# A nanobody against a lumazine-binding protein from Stappia indica

The nanobody covered a patch of the Stappia indica lumazine-binding protein where a helix, carrying alanines, a glutamate and an isoleucine, lay beside a loop and a short stretch of strand. All structures and changes in binding described here were computed, not measured.

Target sequence: MSAQLQESYRQVAAAAEAYAIAFHQGDTDELGRLFLPDCKLQFVEDGALRCFAASDWIDLVGSRASAAEQGHAPDFRLASLELAGPDCAAVTIEMTSPPNRFRDVLHLLRIDGTWRIVAKAFHRDLAG

Starting nanobody: EVQLVESGGGLVQAGGSLRLSCVASGIIDENDLLAWYRQPPGNERDWVATIGQYNTAYADSVKGRFTVSRDNAKNTLYLQMNSLEPEDTATYYCWDNSSKIWGQGTLVTVSS

Predicted starting complex, target first:
């Protein structure tokens, strides 16, 4: 892997890690910095597409006790990272936030020197 | 399998400093999340700080006073605790996310 690609990999991995940590903490300021404004979060529920604007989802995260506030350890793993050149990437990340387990598919772009999440689709498992 | 052993706890006056260590006896992936928790006497275990491969995070109660770090060559996690307050009195535990293993804990007592 070229030095440029190695650096892009590190930067994307760091952004994905920052996202998972911010979600665990309920850190809405950091989530707002990581997501592009008007980014959409999409999933299928009962066979139908459900869609949130990132701002609405971040407000929801901020309206409740975070996993960190509930004393849960952070629990996530970067499952895959694929670079599509120096400014485009896709990441799959697995996260447990009891009672839920999430598998997020994130698309990231490097915009003005900063990697931003520009789309999220996810699958939710109900553990309990 | 990974085993975690904390050390460095003890009695310290308020305003003082203490450095905790957590040594892993197994293989820890450099991508692994490592964390410090504490359990005050008679209370539940609270998250204190997390260190991943690229980022750190802190509970609001310790921001600016505590610093988490890791030395991957030594398989060691550190917690530097400055400006200690009596409310910091607790048993401190380290946690490895990949293995889901807690350490045995080290007691920190902060006297007024």
């Amino acid at each position: 892997m070229s030095a440029q690609l190695q650096e892009s990999y590190r930067q994307v991995a760091a952004a994905a890690e920052a996202y998972a940590i911010a979600f665990h903490q309920g850190d809405t300021d950091e989530l707002g910095r990581l997501f592009l404004p008007d980014c959409k979060l999409q999933f299928v529920e009962d066979g139908a597409l459900r869609c949130f604007a990132a701002s609405d989802w971040i407000d929801l995260v901020g309206s409740r006790a975070s996993a960190a506030e509930q004393g849960h350890a952070p629990d996530f793993r970067l499952a895959s990272l694929e670079l599509a050149g120096p400014d485009c990437a896709a990441v799959t990340i697995e996260m447990t936030s009891p009672p839920n387990r999430f598998r997020d598919v994130l698309h990231l772009l490097r915009i003005d020197g900063t990697w931003r999440i520009v789309a999220k689709a996810f699958h939710r498992d109900l553990a309990g | 399998e990974v085993q975690l052993v904390e050390s460095g706890g003890g009695l310290v006056q308020a305003g003082g400093s203490l450095r905790l260590s957590c040594v892993a006896s197994g293989i820890i992936d450099e991508n692994d999340l490592l964390a410090w928790y504490r359990q005050p006497p008679g209370n539940e275990r609270d998250w204190v700080a997390t260190i991943g491969q690229y980022n750190t995070a802190y509970a609001d109660s310790v921001k600016g006073r505590f610093t988490v770090s890791r030395d991957n060559a030594k398989n060691t996690l550190y917690l530097q605790m400055n400006s200690l307050e009596p409310e910091d009195t607790a048993t401190y535990y380290c946690w490895d996310n990949s293995s889901k293993i807690w350490g045995q804990g080290t007691l920190v007592t902060v006297s007024s």

Numbering runs sequentially along each chain and follows no antibody scheme. At the start, binder CDR2 residues Q53, Y54 and N55 hydrogen-bonded to E17 on the target helix. Framework residue Y37 met target H72 and A73, while W47 rested on target H24, Q25 and A68. CDR3 reached target A73, D75 and F76.

## Trial 1: G52H

Binder G52 in CDR2, which only grazed target E17, became histidine. G52H was expected to weaken binding greatly and was dropped. No reliable bound arrangement emerged, possibly because the ring did not fit so close to the helix.

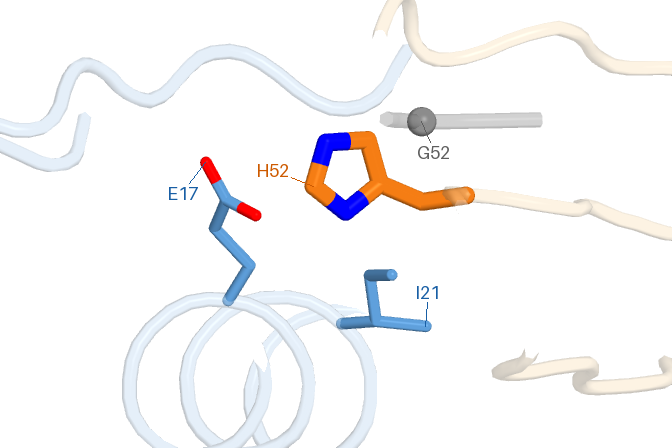
G52H near target E17 and I21, with the old side chain gray, the new one orange and target residues blue. Dashes in these pictures mark polar contacts in a single prediction; the text counts only contacts that most of the models share.

## Trial 2: L33V

Binder L33 in CDR1, resting on target P74 and F76, was shortened to valine. Compared with the running best, the variant showed essentially no change in predicted affinity. Valine kept both contacts, suggesting that a smaller aliphatic group sufficed in this pose. Leucine was retained.

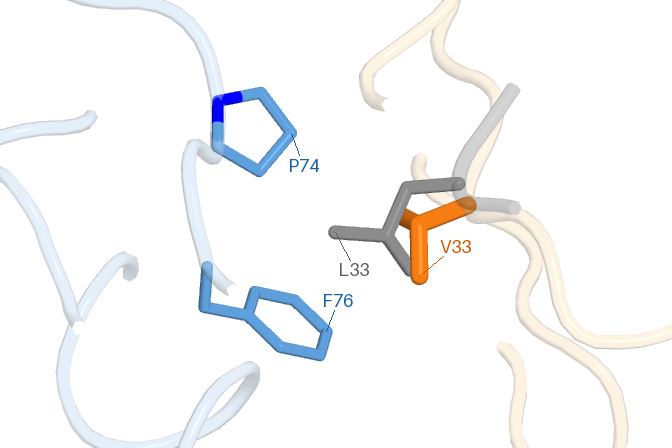
L33V beside target P74 and F76.

## Trial 3: T50D

Aspartate replaced binder T50, a CDR2 residue lying against target P74. This variant's modelled binding was weaker than that of the running best, so threonine stayed. The complex could not be placed with confidence; burying a charge beside proline may have been costly.

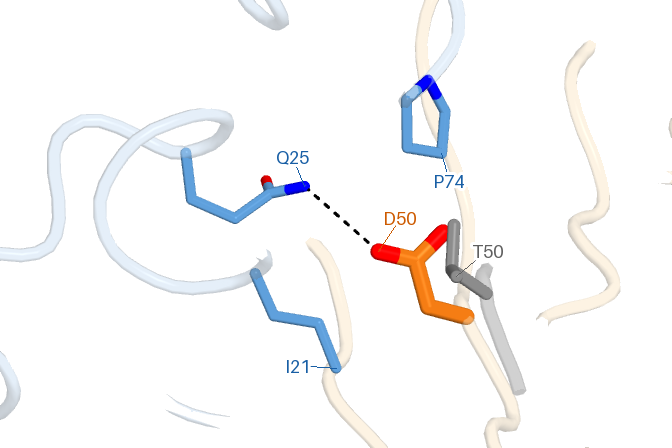
T50D with target I21, Q25 and P74.

## Trial 4: D29P

Binder D29 in CDR1, which had no persistent target contact, became proline. For this variant, predicted binding strength grew, and it became the running best. Proline made no lasting contact either, and binder L33 lost its packing against target P74, so the contacts did not explain the gain. Proline may have favored a useful loop shape by restricting the backbone.

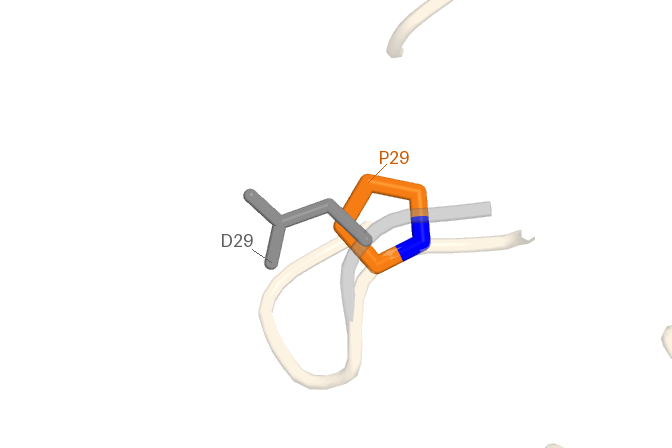
D29P, with no target residue near enough to be drawn.

## Trial 5: N55F

Binder N55 in CDR2 hydrogen-bonded to target E17 and the A14 backbone, and touched A18. With phenylalanine in its place, computed affinity fell, and the mutation was discarded. The ring lay against target E17, I21, P74 and F76 in a shifted pose, with binder W47 gaining target H72, A73 and P74. The added packing apparently did not repay the lost hydrogen bonds.

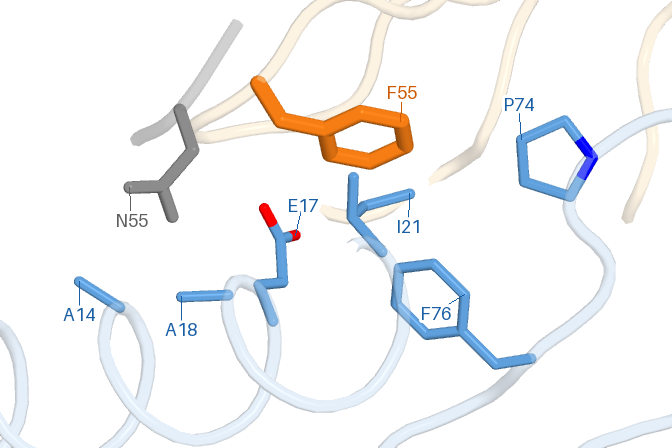
N55F among target A14, E17, A18, I21, P74 and F76.

## Trial 6: G52R

Arginine replaced binder G52, which scarcely reached target E17. G52R pushed predicted binding sharply downward and was not kept. No dependable pose was found. Although arginine can pair with glutamate, its bulk probably outweighed any attraction here.

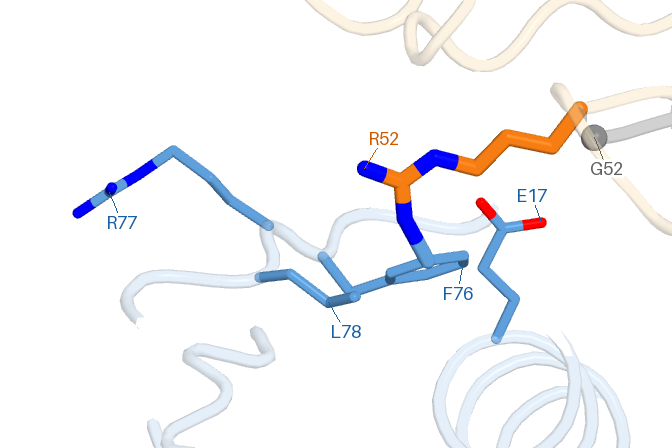
G52R with target E17, F76, R77 and L78.

## Trial 7: L33Y

Binder L33, now touching target E17, I21 and F76, became tyrosine. L33Y was expected to weaken binding, so leucine remained. Tyrosine packed against F76 and hydrogen-bonded to its backbone but gave up E17 and I21, while binder A35, Y37 and T50 also lost contacts. The larger ring may have disturbed the surrounding fit.

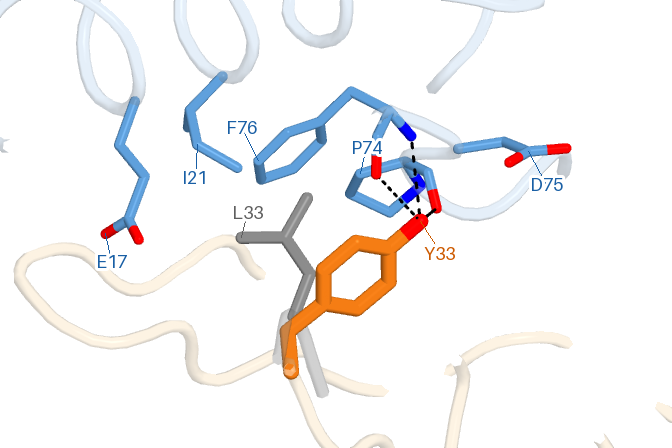
L33Y among target E17, I21, P74, D75 and F76.

## Trial 8: T50D

T50D was tried again, now on the D29P design, where binder T50 leaned on target I21. Relative to the running best, the variant showed a large loss of predicted affinity and was set aside. Aspartate hydrogen-bonded to target Q25, but the I21 contact disappeared, as did packing by binder A35, Y37 and W47. Both attempts suggested that a carboxylate suited this partly nonpolar spot poorly.

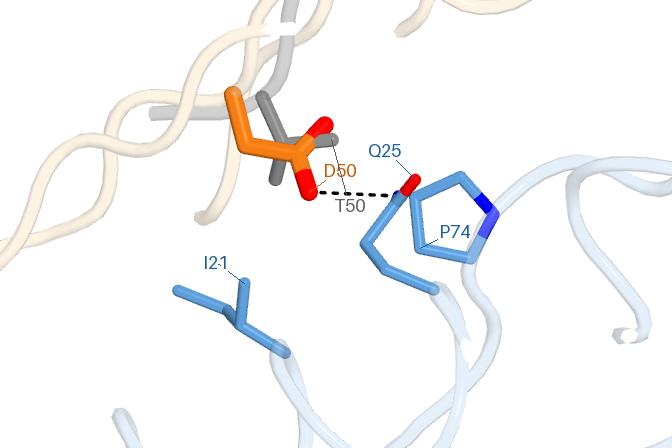
T50D near target I21, Q25 and P74.

## Trial 9: Y54N

Asparagine replaced binder Y54 in CDR2, which lay across target R10, A13, A14 and E17. Modelled binding was far weaker than that of the running best, and tyrosine stayed. Asparagine preserved the backbone hydrogen bond to E17 but packed only against A14, implying that the ring's broad coverage of the helix mattered.

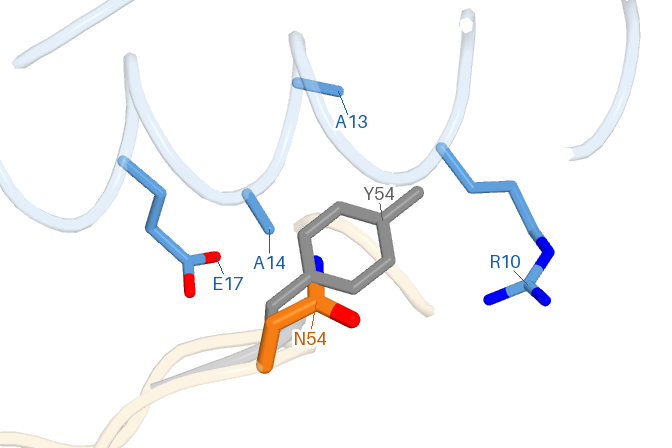
Y54N beside target R10, A13, A14 and E17.

## Trial 10: Y54E

Binder Y54, spanning the same stretch of helix, next became glutamate. Predicted binding strength shrank greatly, leaving the running best unchanged. No trustworthy pose emerged. Losing the ring probably hurt again, and repulsion from target E17 may have outweighed any attraction to R10.

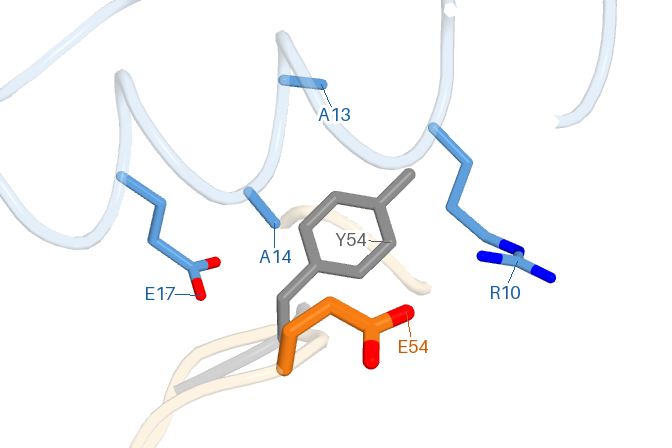
Y54E beside target R10, A13, A14 and E17.

## Trial 11: L33F, G52K, N55Y and Y58E

This trial combined L33F, G52K, N55Y and Y58E. Beforehand, binder L33 touched target E17, I21 and F76, and N55 engaged target A14, E17 and A18. Binder G52 and Y58, both in CDR2, brushed target E17 and Q25 respectively. Computed affinity fell steeply, and none of the mutations was kept. The pose was uncertain. Lysine at 52 was a plausible cause, given the other bulky residues tried there, but its effect was not isolated.

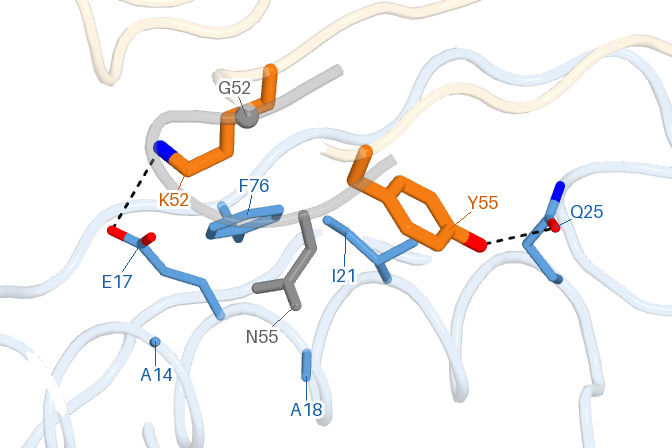
N55Y and G52K with target A14, E17, A18, I21, Q25 and F76.

## Trial 12: N55S

Serine replaced binder N55, which hydrogen-bonded to target A14 and E17 and touched A18. N55S pushed predicted binding strongly upward and joined D29P in the running best. Serine packed against E17 and bonded to it through both backbone and side chain. The pose shifted: binder L33 traded target I21 for D75, W47 gained target H72 and A73, and binder A35 and Y37 lost packing. A smaller residue may have let the nanobody settle differently while still holding E17.

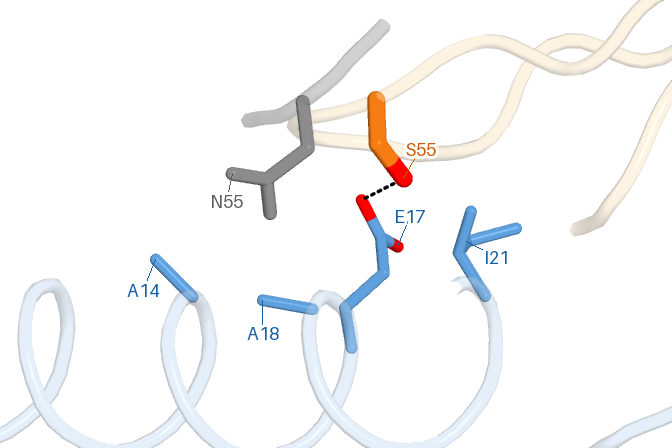
N55S near target A14, E17, A18 and I21.

## Trial 13: G52Q

Binder G52, still only skimming target E17, became glutamine. G52Q was expected to weaken binding severely and was dropped. Glutamine reached target E17 and F76, but binder Q53 lost its backbone hydrogen bond to E17, and S55 its packing there. Even an uncharged side chain of this size seemed to pry CDR2 from the helix.

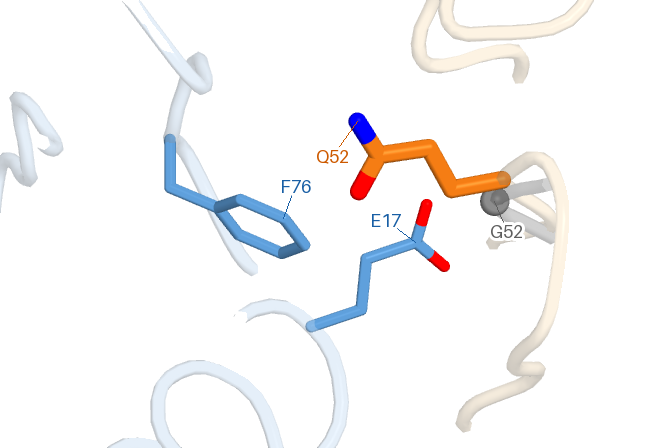
G52Q beside target E17 and F76.

## Trial 14: L33I

Binder L33, now against target D75 and F76, became isoleucine. Compared with the running best, the variant showed a large loss of predicted affinity, so leucine stayed. Isoleucine touched target E17, P74 and F76, and the pose moved. Binder W47 left target H24, H72 and A73 for Q25, while binder A35 and Y37 regained contacts. Branching near the backbone may have upset the arrangement reached with N55S; the similarly branched valine had been tested only in the earlier pose.

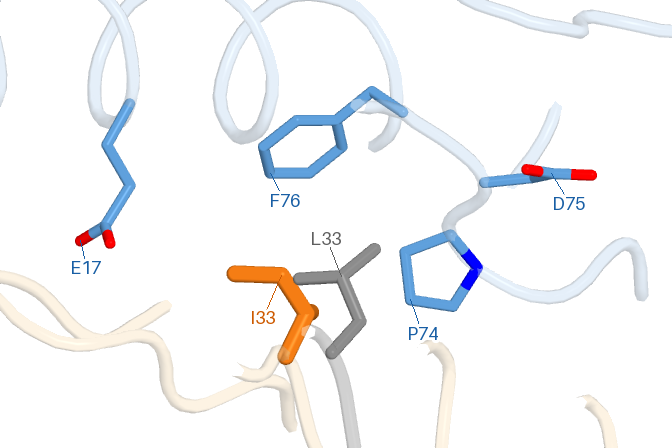
L33I with target E17, P74, D75 and F76.

## Trial 15: G52A, S55A, S98A and S99R

G52A and S55A in CDR2 came together with S98A and S99R in CDR3. Binder G52 had grazed target E17, S55 had bonded to and packed against it, and neither CDR3 serine had a lasting contact. Modelled binding was stronger than that of the running best, and all the mutations were carried forward. Binder A52 lightly touched target E17 and F76, A55 kept only the backbone bond to E17, and A98 and R99 made no consistent contact. The contacts did not explain the gain, and no single mutation could be credited.

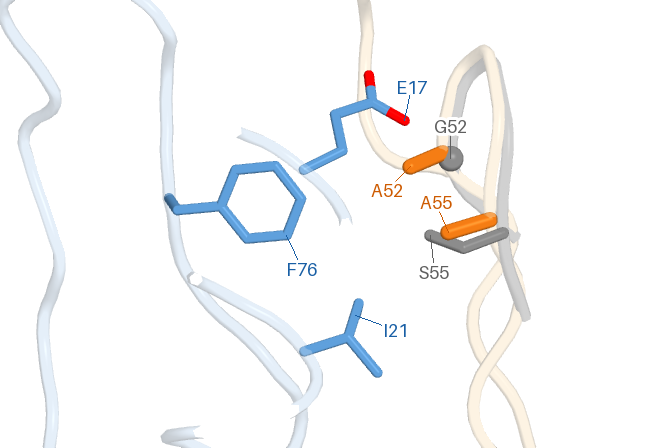
S55A and G52A near target E17, I21 and F76.

## Trial 16: L33F

Phenylalanine replaced binder L33, which still lay against target D75 and F76. Predicted binding strength shrank greatly, and the mutation was discarded. The ring kept only F76, and binder N97 lost its hydrogen bond to target D75, although A52 gained packing against target E17. As with tyrosine, an aromatic group seemed to disrupt neighboring contacts.

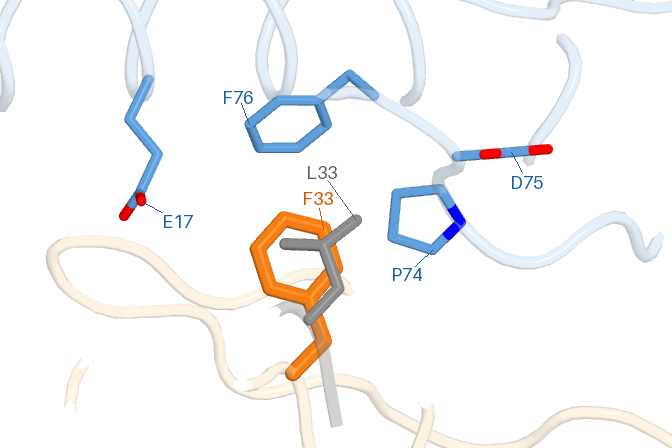
L33F with target E17, P74, D75 and F76.

## The final design and what the target wants

The best design came from trial 15 and was predicted to bind far more strongly than the start, from which it differed by D29P, G52A, N55A, S98A and S99R.

Final sequence: EVQLVESGGGLVQAGGSLRLSCVASGIIPENDLLAWYRQPPGNERDWVATIAQYATAYADSVKGRFTVSRDNAKNTLYLQMNSLEPEDTATYYCWDNARKIWGQGTLVTVSS

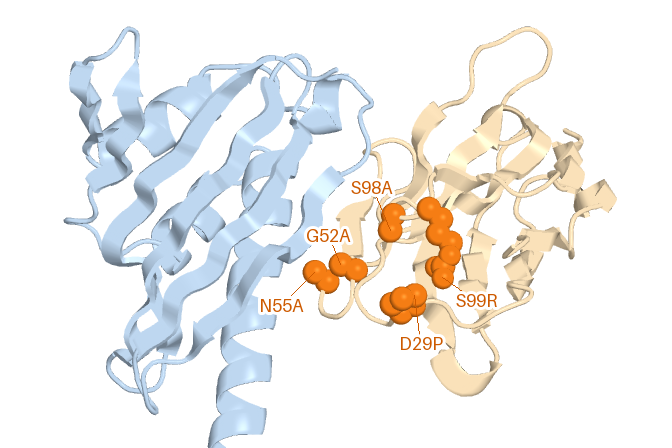
The whole final complex, with the target pale blue, the binder pale orange and side chains that differ from the start as orange spheres.

The predictions favored a CDR2 lying close to the target helix, with the backbone of binder residues 53 to 55 hydrogen-bonded to target E17 and binder Y54 covering target R10, A13, A14 and E17. Small residues suited the positions around that ring: glycine or alanine at 52, and serine or alanine at 55, although the alanines were tested only in combination.

Elsewhere in the final model, binder L33 rested on target D75 and F76, W47 on target H24 and H72 to P74, T50 on target P74, and A57 on target I21. Binder K63 and N97 hydrogen-bonded to target Q25 and D75 respectively. Nothing tried at 33 surpassed leucine, and proline was favored at 29 despite lying outside the interface.

The predictions argued against bulky residues at binder position 52, aromatic rings at 33 or 55, isoleucine at 33 in the later pose, aspartate at 50, and smaller polar replacements for Y54. Overall, they favored preserving the close fit around target E17 over adding contacts with larger side chains.